# Fitting a minibinder to a putative pre-16S rRNA nuclease

An isoleucine on a loop of the target, a putative pre-16S rRNA nuclease from Chloroflexota, stands out at this site. The second and third helices of a 65-residue minibinder gather around it, and the second also lies against the neighboring target helices.

Target sequence: MRTLGLDVGNRRIGISISDGIGIIASPLGYITRTVQSEDVFAILREAAHHGVGHIIIGIPFLANGSIGEQARLVNKFRCELQAQTDLLISTWDERYSTIEAERLLREVGRKPSREKGKVDAAAAAVILQSYLDQQRS

Starting binder: MSEEEEFEEAFEEFLRIFREYLRRARRRNGRLTGIIRKVITFGIVYLTLFGTDEQYEEFRELFNQ

Every structure and every effect on binding described here comes from computation, not experiment. Each step makes one or more swaps in the binder and compares the result with the baseline, the best design so far.

## Step 1: F63A

F63, on the binder's third helix, rests against that loop isoleucine, the target's I24. With F63A, predicted target binding is enhanced, and this design becomes the baseline.

A63 still touches I24, and the binder's Y46 gains contact with target L104. The ring may have been bulkier than this spot needs.

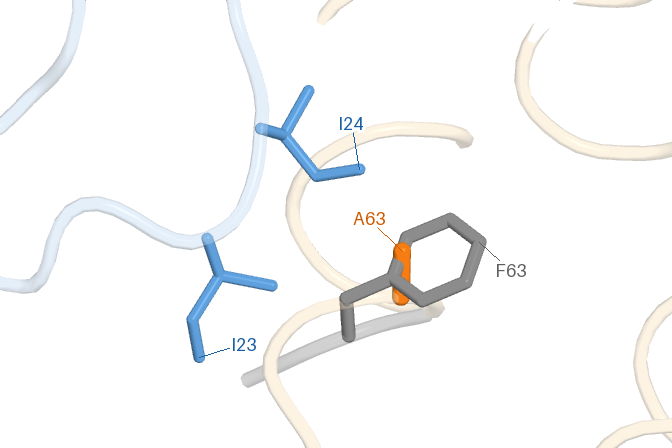
F63A beside target I23 and I24, with the old side chain in gray, the new one in orange and the target's residues in blue. The close-ups each come from a single predicted structure, whose polar contacts are dashed; some don't hold up in repeat predictions, and the text doesn't count them.

## Step 2: R37N/I44V/A63S

On the binder's second helix, R37 lies against target D133 and hydrogen-bonds to its backbone, while I44 meets target A125 and Q129. A63 touches target I24. Under R37N/I44V/A63S, predicted affinity moves sharply downward, and the baseline stays.

No reliable binding pose emerges. Lost reach at 37, lost bulk at 44 or added polarity at 63 could each contribute.

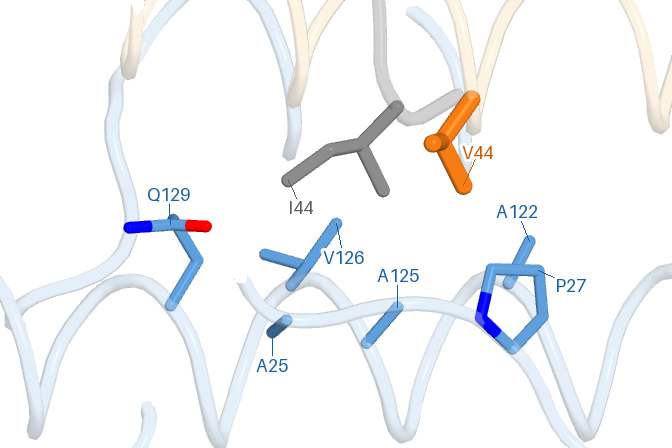
I44V with target A25, P27, A122, A125, V126 and Q129.

## Step 3: F42I

The binder's F42, on the second helix, leans on target L104. The sequence containing F42I is predicted to bind more loosely and is set aside.

Its placement on the target is uncertain. Isoleucine is also hydrophobic, so the ring's breadth and reach may be what counts.

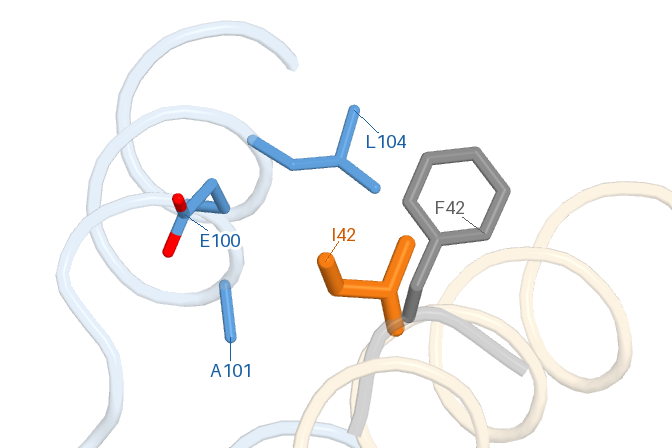
F42I near target E100, A101 and L104.

## Step 4: L49F

Late in the second helix, the binder's L49 sits among target V108, K118 and V119. The complex bearing L49F is expected to be much looser than the baseline, so leucine stays.

The variant has no dependable pose. A rigid ring plausibly crowds a recess that accommodates leucine.

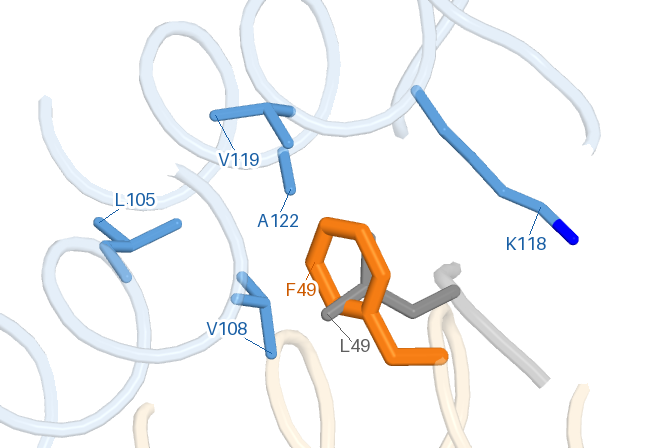
L49F among target L105, V108, K118, V119 and A122.

## Step 5: I40V

The binder's I40 reaches from the second helix to target I24 and Q129. With I40V, predicted binding is greatly diminished, and the swap is dropped.

The binder cannot be placed with confidence. Valine is only one carbon smaller, which suggests that a close fit matters here, though its weaker preference for helices could also contribute.

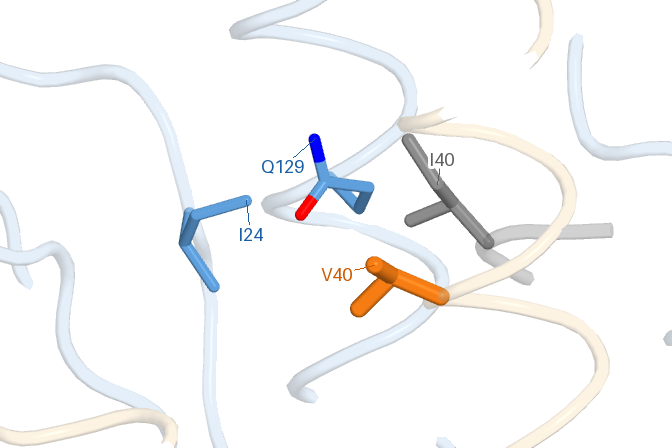
I40V with target I24 and Q129.

## Step 6: L32P/I36V/Y56L

The binder's L32, in a loop, and I36, on the second helix, make no lasting target contact. Y56, on the third helix, lies against target S26 and P27 and hydrogen-bonds to the backbone of target A25. Under L32P/I36V/Y56L, computed affinity moves downward, leaving the baseline in place.

L56 keeps only P27, while P32 and V36 still make no steady contact. The binder shifts: its F18 meets target I24 and its A25 and R26 meet target I23, but its I40 leaves I24 and Q129, and its T41 leaves A101. Losing the tyrosine's hydrogen bond may matter, but so may a proline stiffening the loop.

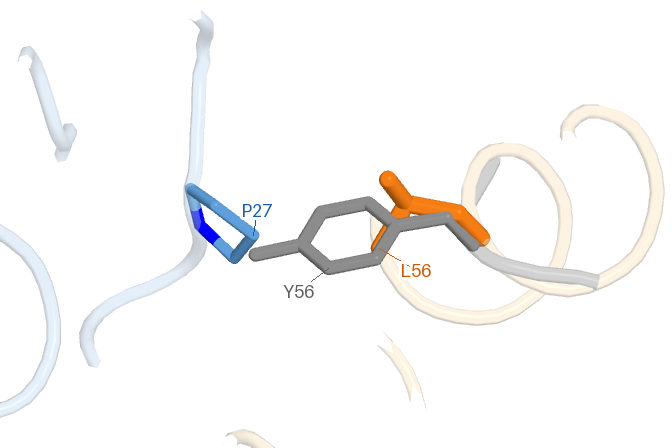
Y56L beside target P27, with the old binder laid onto the new pose.

## Step 7: R37A

This swap trims the binder arginine that lies against target D133 and bonds to its backbone. The sequence containing R37A is predicted to bind far more loosely and is discarded.

No trustworthy pose is found. Like asparagine earlier, alanine lacks the length and positive charge that probably suit the area around this aspartate.

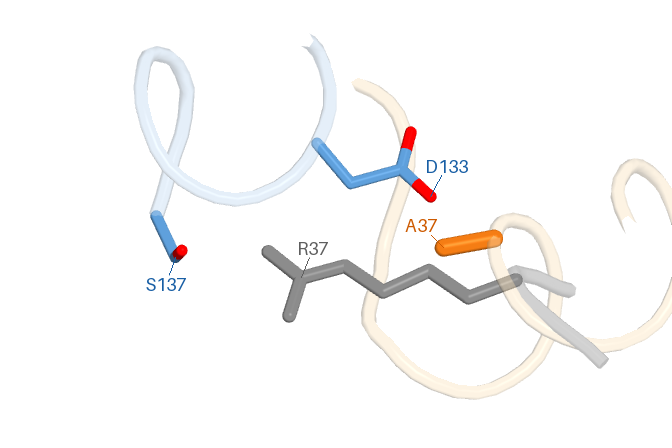
R37A near target D133 and S137.

## Step 8: R60N

On the third helix, the binder's R60 lies against target I24. The complex with R60N is expected to be far looser, so the baseline holds.

Its pose is unresolved. Arginine's long hydrocarbon stem can cover a nonpolar neighbor, which short, polar asparagine probably cannot do.

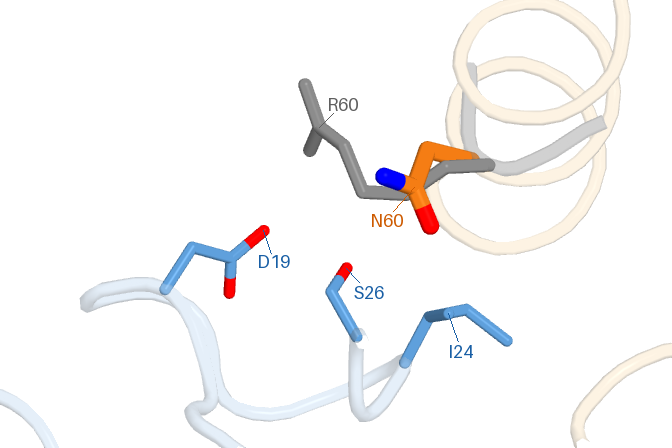
R60N near target D19, I24 and S26, with the variant laid onto the earlier design's pose.

## Step 9: I40H/T41L/I44W

Along the binder's second helix, I40 touches target I24 and Q129, T41 touches A101 and V126, and I44 touches A125 and Q129. With I40H/T41L/I44W, modelled binding is severely diminished, and none of the swaps is kept.

No convincing pose remains. Rings in place of the isoleucines may overfill this face, but no single swap can be blamed.

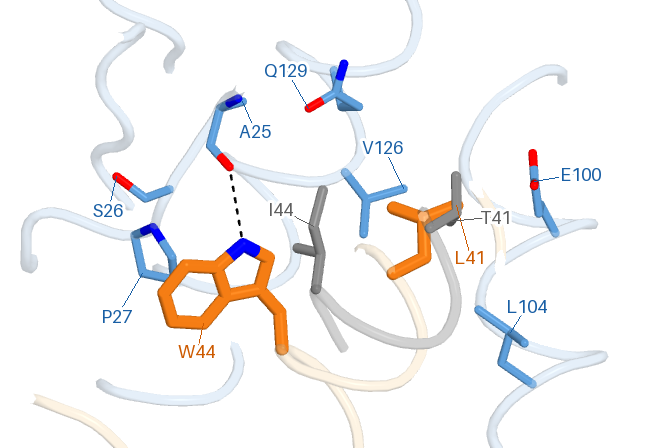
I44W and T41L with target A25, S26, P27, E100, L104, V126 and Q129.

## Step 10: A63E

The binder's A63 adjoins target I24. Under A63E, predicted affinity falls steeply, and alanine stays.

The prediction settles on no firm pose. A carboxylate would be costly to bury against isoleucine and might also be repelled by target D133.

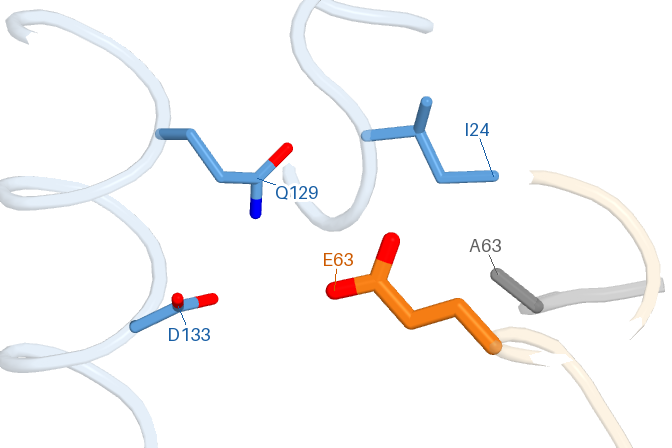
A63E near target I24, Q129 and D133.

## Step 11: G51H

The binder's G51, in the loop after the second helix, has no stable target contact. The sequence containing G51H is predicted to bind much more loosely and is not kept.

It lacks a reliable pose, and the contacts do not explain why. The turn may need backbone angles that glycine adopts most easily.

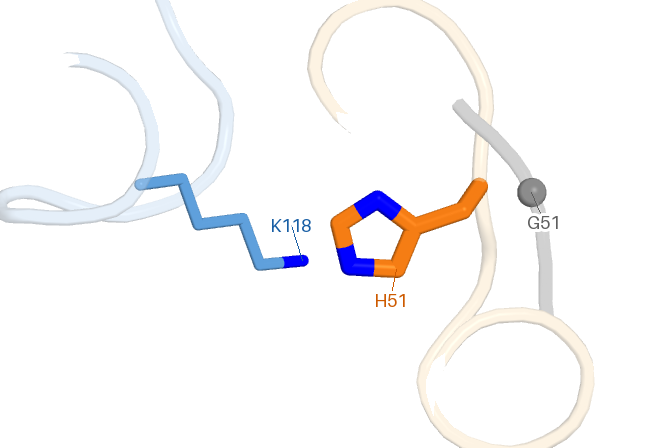
G51H near target K118.

## Step 12: T41K

The binder's T41 sits against target A101 and V126. The complex bearing T41K is predicted to be tighter and becomes the baseline.

K41 lies along target Q129 and S130, hydrogen-bonds to S130 and forms a salt bridge with D133. Lysine's length and charged tip likely let it reach polar partners that threonine cannot. Elsewhere, the binder's F42 gains target V108, its F50 gains R110, its L49 trades V108 for L105, and its Y46 loses L104.

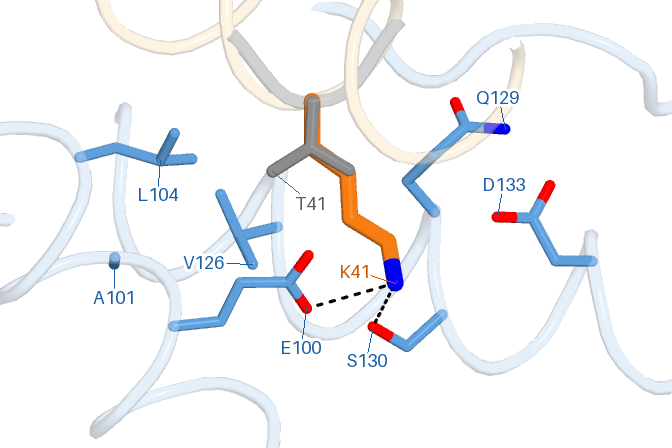
T41K with target E100, A101, L104, V126, Q129, S130 and D133.

## Step 13: F50E

At the end of the second helix, the binder's F50 rests on target R110. With F50E, predicted binding is strongly diminished, so the baseline is unchanged.

No credible pose results. Although glutamate could in principle pair with arginine, this spot seems to prefer a broad ring against the arginine's side chain.

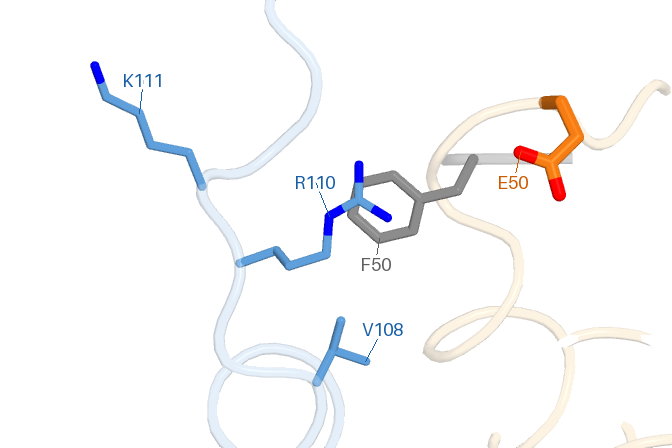
F50E near target V108, R110 and K111, with the variant laid onto the earlier design's pose.

## Step 14: F42T/G51A/N64R

The binder's F42 covers target L104 and V108, G51 has no steady partner, and N64, on the third helix, hydrogen-bonds to target D19. Under F42T/G51A/N64R, computed affinity drops far below the baseline, and the swaps are abandoned.

T42 loses steady contact, A51 only grazes target K118, and R64 just brushes target R2. The binder moves, bringing its L22 to target I24, its R26 into a salt bridge with D19 and its Y46 to L104. Its I40 leaves I24, its I44 leaves A125, and its R37 loses the bond to D133. The earlier swaps at 42 and 51 make both suspects, without clearing N64R.

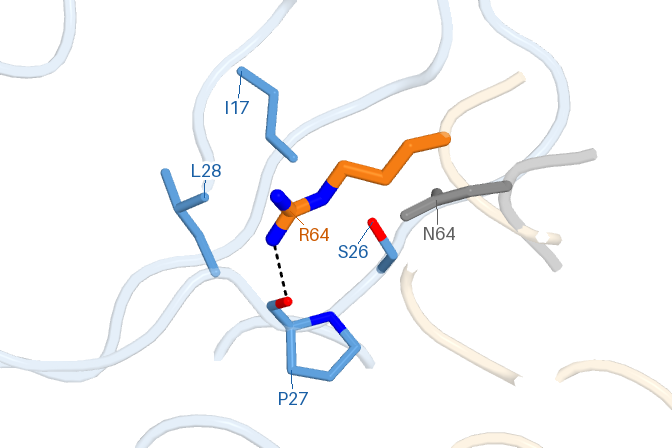
N64R with target I17, S26, P27 and L28, with the old binder laid onto the new pose.

## Step 15: N64Y

The binder's N64 meets the target through its hydrogen bond to D19. The sequence containing N64Y is predicted to bind more tightly and becomes the baseline.

Y64 keeps a hydrogen bond to D19, lies against target D19, I21, I23 and I24, and bonds to the backbone of I23 and I24. The binder's F59 also comes against I24. Tyrosine probably suits this loop by offering a ring to the isoleucines and a hydroxyl to polar groups.

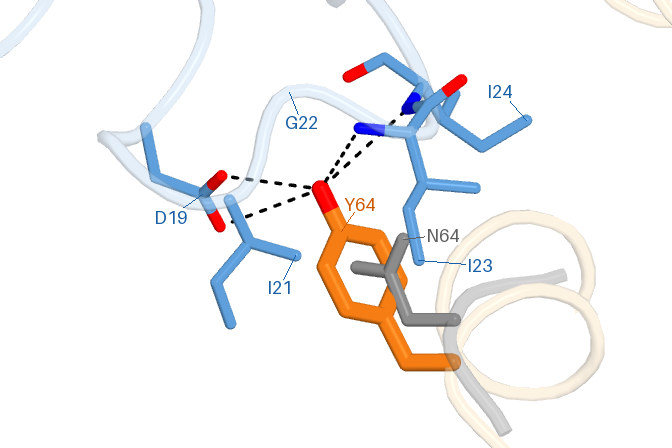
N64Y against target D19, I21, G22, I23 and I24.

## Step 16: L32Y

The binder's loop residue L32 has no persistent target contact. The complex with L32Y is predicted to be about as tight as the baseline, which is retained.

Y32 reaches target I23, and the binder's R31 hydrogen-bonds to the backbone of target G22. These peripheral contacts apparently add little.

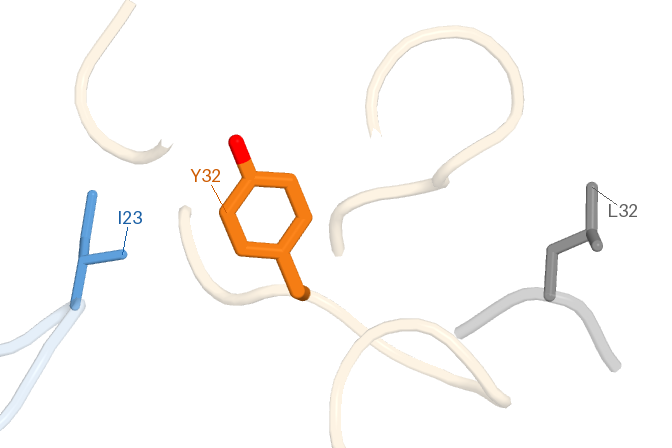
L32Y beside target I23, with the old binder laid onto the new pose.

## Step 17: L32Y/I36L/E58R

None of the binder's L32, I36 or third-helix E58 touches the target steadily. With L32Y/I36L/E58R, predicted binding is enhanced, and all three swaps enter the baseline.

Y32 again meets target I23, while L36 and R58 have no steady partners. The binder's F50 gains target K111 and P112, and its R37 loses the backbone bond to D133. Since L32Y alone changed little, the gain seems to need one or both of the other swaps. The contacts do not show how, though leucine's preference for helices might help.

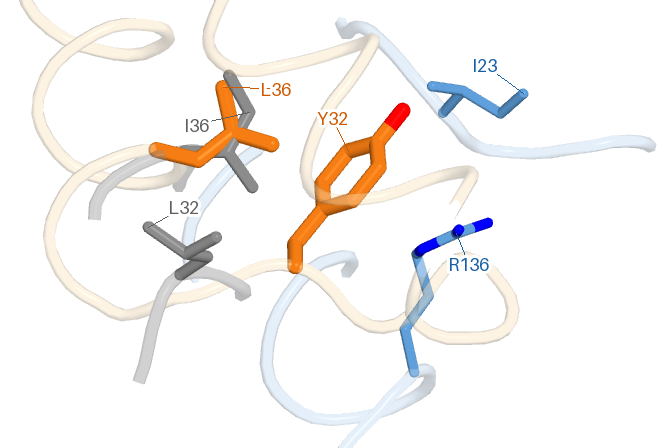
L32Y and I36L with target I23 and R136, with the old binder laid onto the new pose.

## Step 18: F59L

On the third helix, the binder's F59 touches target I24. Under F59L, predicted affinity moves sharply downward, and the baseline stands.

No secure pose is obtained. Leucine may be too small to both meet I24 and support the binder's own helices.

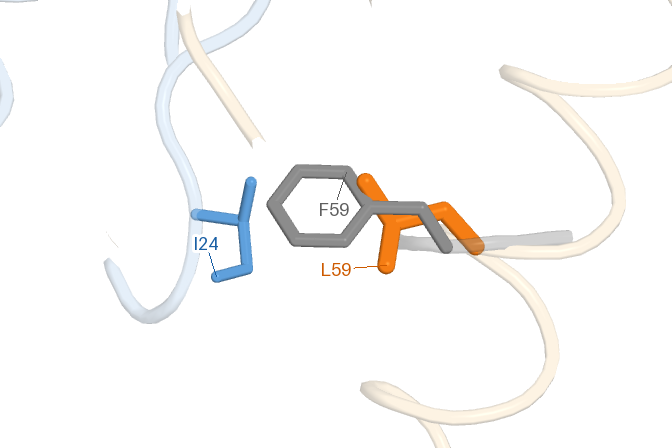
F59L near target I24, with the variant laid onto the earlier design's pose.

## The resulting design

The best design carries L32Y/I36L/T41K/E58R/F63A/N64Y. It is predicted to bind far better than the start, with a confidently modelled interface. In this model, the binder's K41 keeps its bond to target S130 but not its salt bridge to D133, while its R60 pairs with target D19.

Final binder: MSEEEEFEEAFEEFLRIFREYLRRARRRNGRYTGILRKVIKFGIVYLTLFGTDEQYERFRELAYQ

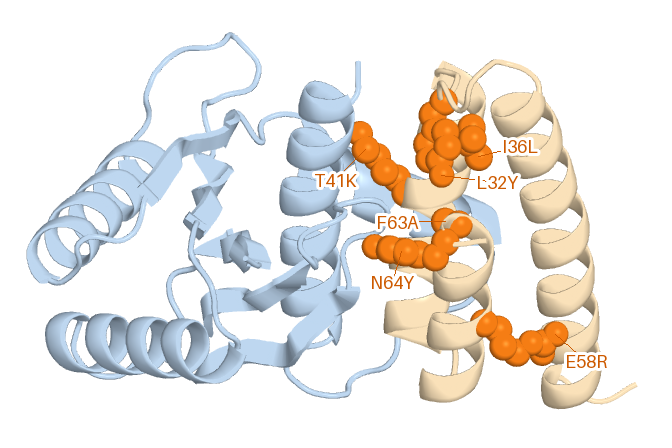
The final complex, with the target in pale blue, the binder in pale orange and side chains that differ from the start as orange spheres.

## What this target wants

Around target I24, the predictions favor isoleucine at binder position 40, phenylalanine at 59, arginine at 60 and a small alanine at 63. Tyrosine at 64 adds both packing and hydrogen bonds along the same loop. The binder's Y56 bonds to the backbone of target A25, though it was never changed alone.

Against the target's helices, the predictions favor rings at binder positions 42 and 50 and leucine at 49, covering the patch around target L104, L105 and V108. The binder's I44, V45, Y46 and T48 complete that face, although none was tested individually. Near target S130 and D133, long, positive side chains are preferred at binder positions 37 and 41.

The predictions argue against shortening the binder's residues at 37, 40, 59 or 60, placing a ring at 49, putting glutamate at 50 or 63, or replacing G51. Fit appears to matter more than hydrophobicity alone, since even conservative swaps can weaken modelled binding.